The target is a heme iron utilization protein from Gammaproteobacteria, and the sequence shown may be only one of its domains. Proteins with this name are associated with the use of heme as a source of iron. The binder is a minibinder of 86 residues. Every structure and binding effect below is computed; each is plausible, but none has been measured.

Target sequence: MTTIDTTQSTTLPGAQAESLLKQIAGWGPVTTIVIHLGSVFEFKGPFPDGSVGHGFYNLNGPVPGFHGHLNLGDVDHIAFQTKPHRGRESYALVFNNRNGDTIFKIFLGRDDQGELLAHQKAAFFELMQDENSQ

Starting binder sequence: SDYNFKIIIVPVKAPNKLDEKDMKEAAKKVNKKKKKIPELRSIRILKIIPLAKNLYRVIAEKNGRTFRAIGVLDKGKLYVAIRIRQ

Folding the sequences together gives this model.
């Protein structure tokens, strides 16, 4: 079997974003990428815990220096990105609006030796597997 | 709602690739270890088969019904992710 990547057209509905982000907050280190008008902001470390209030998913931490208010209503679908990044095996959850524009990405984290965290990889592939396995 | 996982980690002798004997032994280890996890007691691992490099399909059953889960091989450990129904 050569590629699970052919399932890259498979997405999670945006309505699942809140529950997914709550799980990711328990995964340990990740890399969160925000792209704004050609600028790229990168946050390395645990994804903050959060809760809904006043129409936003509010990032409550405790993650020093990483706070925010996410308009999850703008998330239409969440895509699985499996292509290598800078020549290395890499995986990301890509949160997109209805026009297919990326709002933000969360890349699976790595250990001190630069290797992907196996527990995050296991969860990522379990999320992506064919629904008929249920 | 459906993103509640339990990760079971078992040691394996082969660091990079499991042969048939390794996969059978890993399945036995997962079955023994999951007994300590209340949410997984009703689940039984039937077999583990190759899926891709360092990636394994885990075939399991609950109440006579089979389902699939994922195993990741990393540095002599197999990380098995099993989704818990909400």
């Amino acid at each position: 079997m050569t590629t699970i990547d052919t399932t890259q057209s498979t997405t999670l509905p945006g309505a699942q974003a809140e529950s997914l982000l709550k799980q990711i907050a328990g995964w340990g280190p990740v890399t969160t990428i925000v792209i704004h008008l050609g600028s790229v902001f990168e946050f390395k470390g645990p994804f903050p815990d959060g809760s809904v209030g006043h129409g936003f998913y509010n990032l409550n931490g405790p993650v020093p220096g990483f706070h925010g208010h996410l308009n999850l209503g703008d998330v239409d679908h969440i895509a699985f990105q499996t292509k290598p990044h800078r020549g290395r095996e890499s995986y990301a959850l890509v949160f997109n609006n209805r026009n297919g524009d990326t709002i933000f990405k969360i890349f699976l984290g790595r250990d001190d030796q630069g290797e992907l965290l196996a527990h995050q990889k296991a969860a990522f592939f379990e999320l992506m597997q064919d629904e008929n396995s249920q | 709602s459906d993103y509640n996982f339990k990760i079971i980690i078992v040691p394996v002798k082969a660091p990079n690739k499991l042969d048939e004997k390794d996969m059978k032994e890993a399945a036995k280890k997962v079955n023994k270890k999951k007994k300590k996890i209340p949410e997984l007691r009703s689940i039984r691992i039937l077999k583990i088969i190759p899926l891709a490099k360092n990636l394994y399909r885990v075939i399991a059953e609950k109440n006579g019904r089979t389902f699939r889960a994922i195993g990741v091989l990393d540095k002599g450990k197999l990380y098995v992710a099993i989704r818990i129904r909400q």

The site is built mainly from two target helices. One offers Q16, S19, L20 and Q23; the other runs from A118 to L127 and mixes small alanines with F125, K121 and the acidic E126. Loops add D111 and Q129 at the edges, and I4 lies near the N-terminus.

The starting binder lays a β-sheet over this surface. Its Y3 and F5 meet the first helix and L127, while V72, Y79 and A81 cover the alanines. I70 sits against F125, E126 and Q129. Charged residues work at the rim: K75 pairs with the target's D111, and R83 with E126. This design is the first baseline.

## Candidate 1: A52->M

A52 sits on strand 2 of the binder and makes no steady contact with the target. Its neighbor L51 rests on the target's I4. The change puts a long, flexible side chain where there was a methyl group.

The candidate is predicted to bind more weakly, so the baseline stays. M52 does reach I4, but L51 loses its own contact there. The likely reason is that one greasy contact replaces another, with no net gain.

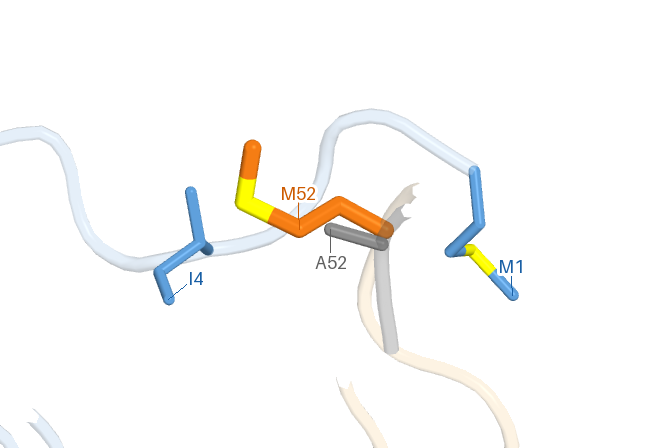
A52->M near the target's M1 and I4, with the old side chain in gray, the new one in orange and the target in blue. Dashes in these pictures mark polar contacts in a single prediction; the text goes by what most predictions agree on, which may be fewer bonds.

## Candidate 2: R83->D

R83, on strand 5, lies along the target's E126. It forms a salt bridge with that residue, packs against it, and hydrogen-bonds to its backbone. The change swaps a long positive side chain for a short negative one.

This is predicted to diminish binding severely, and the baseline is kept. The model does not settle on a placement for D83, so its contacts cannot be read. Like charges facing each other, D83 against E126, probably account for much of the loss.

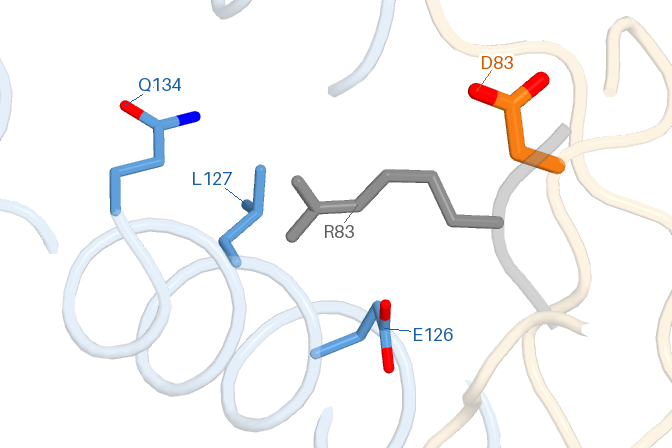
R83->D beside the target's E126, L127 and Q134.

## Candidate 3: A52->L

Here A52, which has no steady partner on the target, becomes a branched, greasy leucine.

The candidate falls far behind in the prediction, and the baseline is unchanged. The position of L52 is uncertain. The extra bulk may be poorly accommodated here, though no contact confirms it.

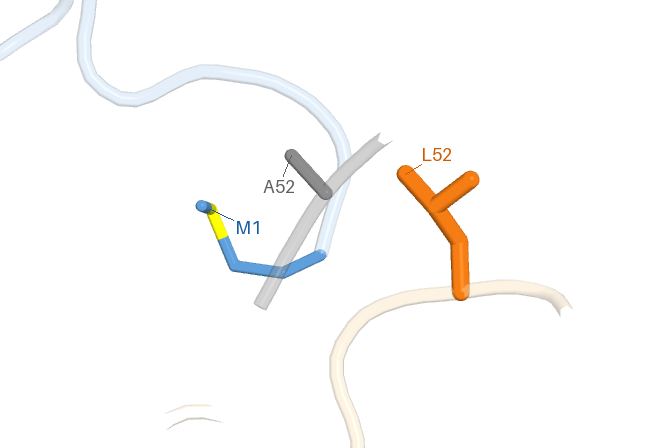
A52->L near the target's M1, with the variant laid onto the earlier design's pose.

## Candidate 4: Y79->K

Y79, on strand 5, rests its aromatic ring on the target's A118 and H119. Lysine is similarly long, but carries a charge and has no ring.

The change is predicted to destabilize the complex strongly, so Y79 remains in the baseline. No reliable placement emerges for K79. Losing a flat aromatic surface over A118 and H119 is the probable cost.

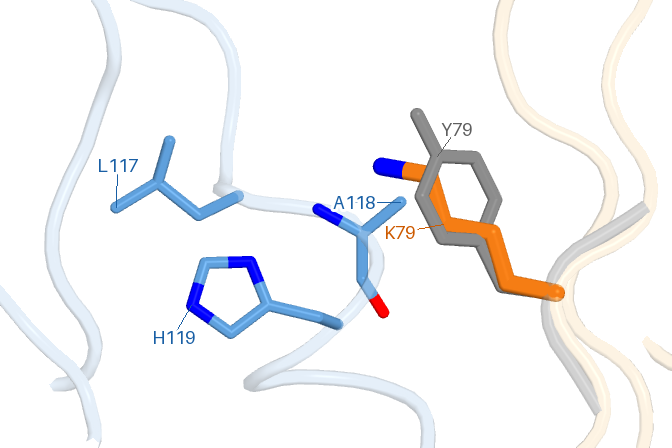
Y79->K at the target's L117, A118 and H119, with the variant laid onto the earlier design's pose.

## Candidate 5: D74->T

D74 ends strand 4 and packs on the target's A118. Threonine is close in size but has no charge.

Modelled binding is much weaker, and the baseline stands. T74 still touches A118, while L51, elsewhere on the binder, loses I4. Removing the negative charge may matter, but the contacts do not explain so large a drop.

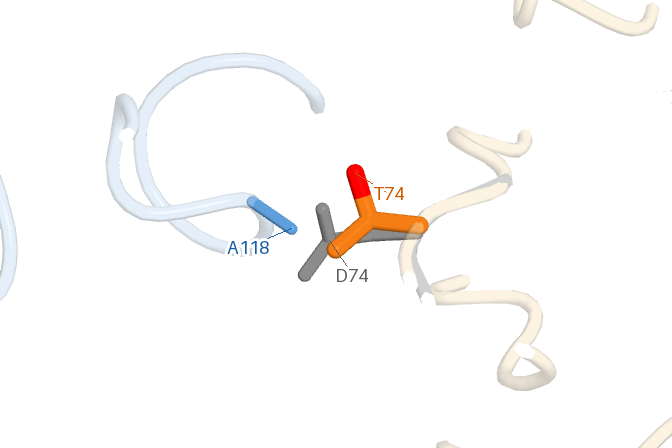
D74->T against the target's A118.

## Candidate 6: R65->N + R83->K

R65, on strand 4, has no steady target contact. R83 holds E126 through its salt bridge, packing and side-chain hydrogen bond. One change removes a positive charge; the other keeps the charge on a different side chain.

Together they are predicted to bind far more weakly, and neither is carried forward. N65 still touches nothing steadily. K83 packs on E126 and D130 but now pairs with D130, and F5 gains a contact with Q23. Positive charge alone seems not to replace what arginine does at E126, although R65->N may share the blame.

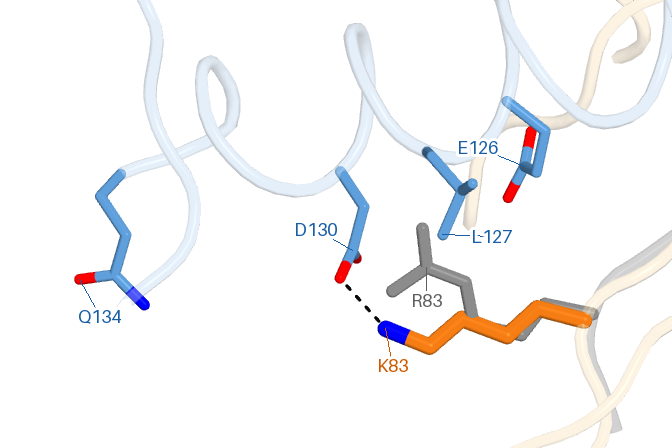
R83->K among the target's E126, L127, D130 and Q134.

## Candidate 7: A52->Y + A81->Y

A52 has no steady contact. A81, on strand 5, fits closely against the target's A122 and E126. Both become tyrosine.

The pair comes out far behind in the prediction, leaving the baseline as it was. Neither new ring has a dependable placement. Two large side chains in place of two small ones probably disturb the close fit, but the effects cannot be separated.

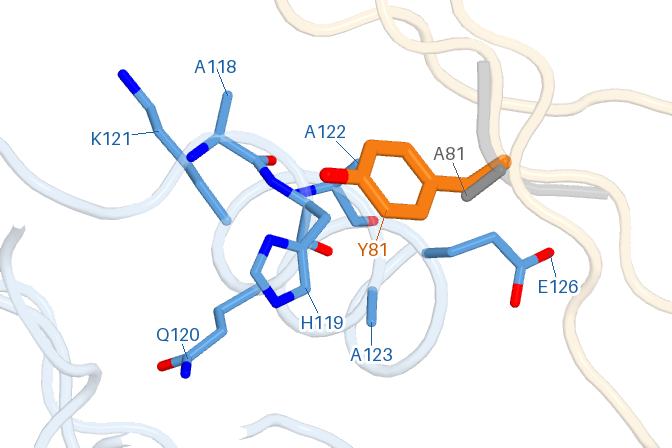
A81->Y over the target's helix from A118 to A123 and E126, with the variant laid onto the earlier design's pose.

## Candidate 8: R83->N

The residue that grips E126 changes again, this time from arginine to asparagine, which is short, polar and neutral.

Binding is predicted to suffer a large loss, so R83 is retained. N83 cannot be placed with confidence. It has neither the charge to pair with E126 nor arginine's length, which likely explains the result.

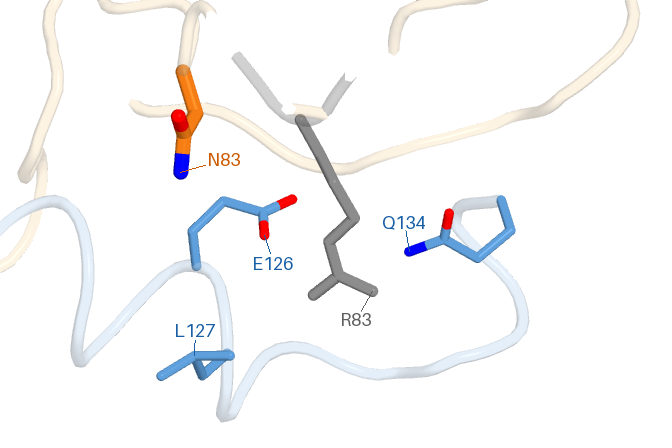
R83->N beside the target's E126, L127 and Q134, with the variant laid onto the earlier design's pose.

## Candidate 9: I70->W

I70, on strand 4, packs on F125, E126 and Q129 of the target. Tryptophan is also hydrophobic, but much larger.

The candidate is predicted to bind much more weakly, and I70 stays in the baseline. Where W70 would sit is unclear. Its size is the likely problem, since greasy character is preserved.

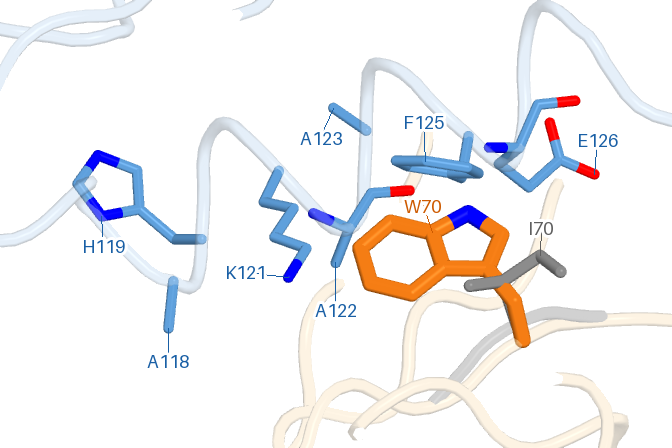
I70->W at the target's A118, H119, K121, A122, A123, F125 and E126, with the variant laid onto the earlier design's pose.

## Candidate 10: I7->Y + A81->F

I7, on strand 1, only grazes the target's H119, while A81 nestles against A122 and E126. Both positions receive aromatic rings.

These changes are predicted to destabilize the complex markedly, and the baseline holds. Neither ring is placed reliably. Added bulk is again the simplest suspicion, with no way to tell which change does more harm.

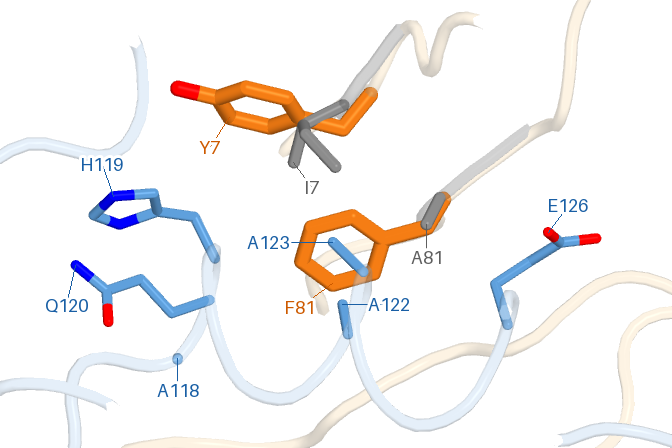
I7->Y and A81->F near the target's A118, H119, Q120, A122, A123 and E126, with the variant laid onto the earlier design's pose.

## Candidate 11: R83->H

Histidine now replaces the arginine that pairs with, packs on and hydrogen-bonds to E126. It is shorter and usually only weakly charged.

The prediction puts it far behind the baseline, which does not change. H83 has no trustworthy position. A shorter side chain with less positive charge is probably a poor substitute opposite E126.

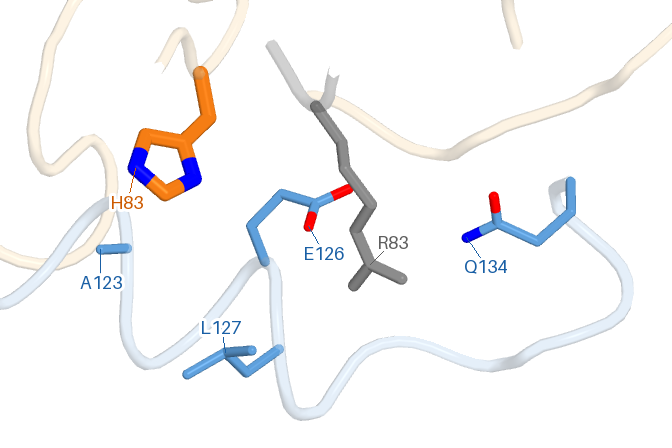
R83->H among the target's A123, E126, L127 and Q134, with the variant laid onto the earlier design's pose.

## Candidate 12: L55->D + R85->L

L55, on strand 3, packs on the target's F125. R85, at the end of strand 5, hydrogen-bonds to Q134. One position trades grease for negative charge, and the other trades positive charge for grease.

The pair is predicted to bind more tightly and becomes the new baseline. The binder shifts on the target. D55 touches I4 and F125, and L85 packs on Q134. Y3 gains A15 but loses L127 and its hydrogen bond to Q16; N4 hydrogen-bonds to S19; F5 trades E126 for Q16. The shift may matter more than either new side chain, and the contacts do not divide the credit.

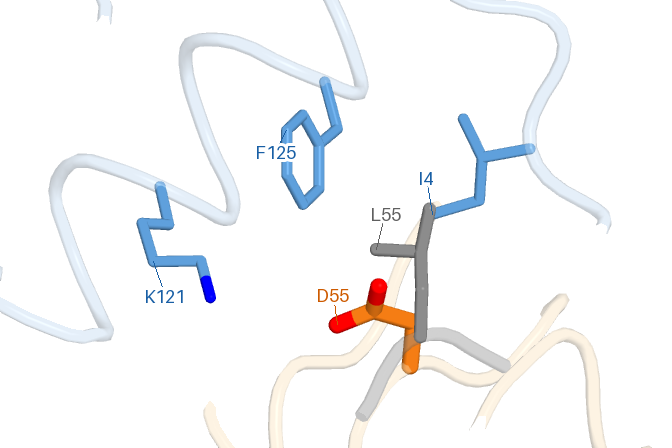
L55->D near the target's I4, K121 and F125.

## Candidate 13: D55->L + R68->K

D55 now packs on I4 and F125. R68, on strand 4, makes a salt bridge with the target's E131 and a backbone hydrogen bond to Q129. The first change restores leucine; the second keeps the positive charge.

The candidate comes out behind in the prediction, so D55 and R68 both stay. The pose shifts again: L55 keeps only F125, and K68 packs on E131 without the salt bridge. Y3 regains L127 and bonds to Q23 through its backbone, while N4 loses S19. The weaker charge pairing may contribute, but the two changes are not separated.

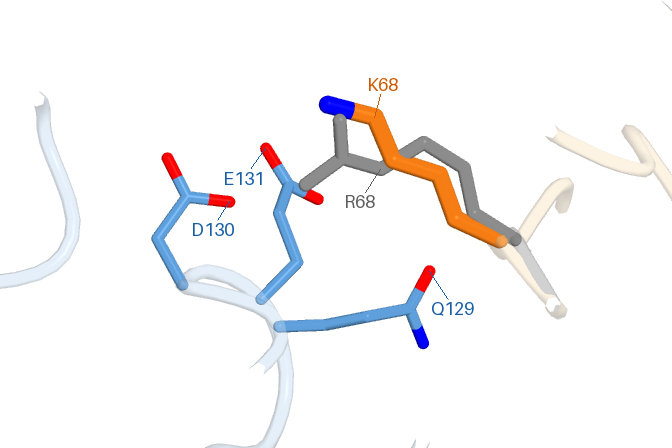
R68->K near the target's Q129, D130 and E131.

## Candidate 14: Y3->D

Y3 lies in the binder's N-terminal loop. In the current baseline it packs on P13, A15 and Q16 and hydrogen-bonds to S19 through its backbone. The change replaces a large ring with a small, negative side chain.

This is predicted to boost binding, and D3 enters the baseline. It gives up P13 but keeps A15, Q16 and the backbone bond, and F5 gains a backbone hydrogen bond to S19. A compact polar residue probably suits this polar edge better than a bulky ring.

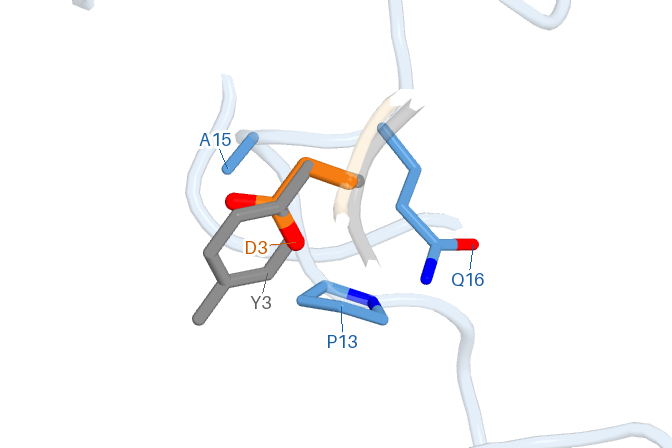
Y3->D beside the target's P13, A15 and Q16.

## Candidate 15: R68->K + L78->F

R68 hydrogen-bonds to Q129 through its backbone. L78, on strand 5, has no steady target contact. Lysine keeps the charge at 68, and phenylalanine adds a ring at 78.

Predicted binding drops sharply, and the baseline is retained. K68 keeps the backbone bond, F78 still reaches nothing, and F5 gains Q23. These contacts offer no explanation for the loss.

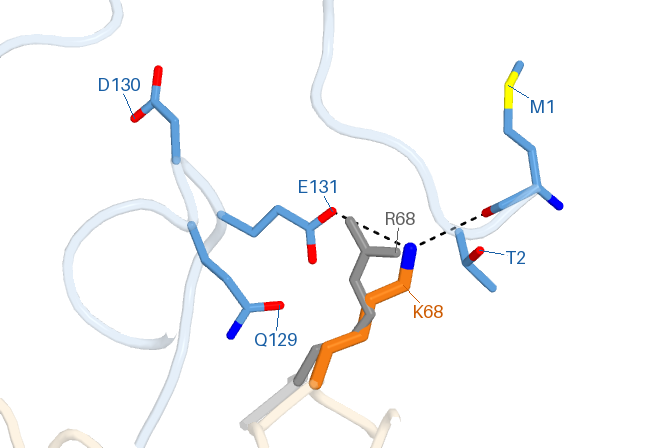
R68->K near the target's M1, T2, Q129, D130 and E131.

## Candidate 16: F5->M

F5, on strand 1, packs on Q16, S19, L20 and L127 and hydrogen-bonds to S19 through its backbone. Methionine is hydrophobic but has no ring.

The change is predicted to weaken binding greatly, so F5 stays. M5 keeps L127 and its backbone bond to S19, and adds one to Q23. However, it loses the packing on Q16, S19 and L20, and D3 loses A15 and Q16. I7 and I70 shift their contacts around E126. The missing aromatic surface is the likely cause.

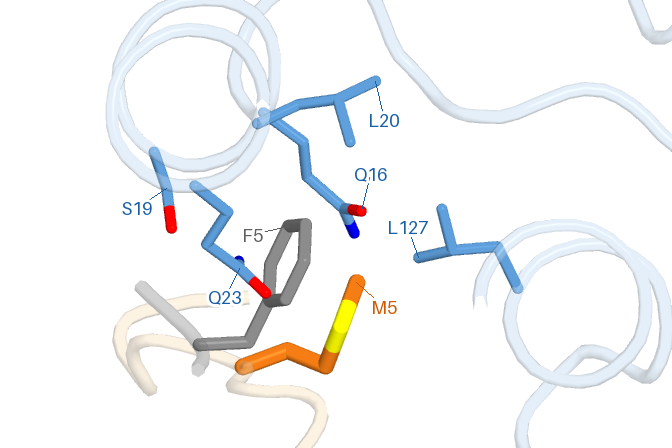
F5->M among the target's Q16, S19, L20, Q23 and L127.

## The resulting design

The overall best is the starting binder with Y3->D, L55->D and R85->L. It is predicted to bind far more tightly than the start.

Final binder sequence: SDDNFKIIIVPVKAPNKLDEKDMKEAAKKVNKKKKKIPELRSIRILKIIPLAKNDYRVIAEKNGRTFRAIGVLDKGKLYVAIRILQ

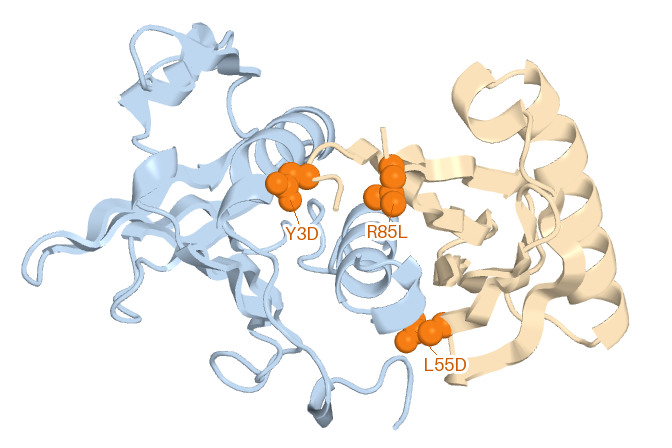
The whole final complex, with the target in pale blue, the binder in pale orange, and the side chains that differ from the start as orange spheres.

## What this target wants from a binder

The predictions favor an aromatic ring at each end of the site: F5 over Q16, S19, L20 and L127, and Y79 over A118 and H119. Between them, they favor hydrophobic side chains of modest size. I70 meets F125, E126 and Q129, and V72 lies along A118, K121, A122 and F125. Tryptophan at 70 is predicted to cost a great deal.

Opposite E126, keep arginine at 83. Aspartate, asparagine and histidine all fare much worse there, as does lysine, though lysine was tried only alongside R65->N. Keep D74 as well, even though its contacts do not show why it matters.

Small residues look best at 52 and 81. Every larger side chain tried at 52 falls behind, while the aromatic changes at 81 always came with another change.

At the N-terminal loop, a small acidic residue at 3 is favored over tyrosine. Aspartate at 55 and leucine at 85 are promising, but they arrived together, so their separate value is open. Arginine at 68 is the cautious choice, because lysine appeared only in weaker pairs. Above all, avoid adding bulk against the alanines or removing arginine's charge and reach beside E126.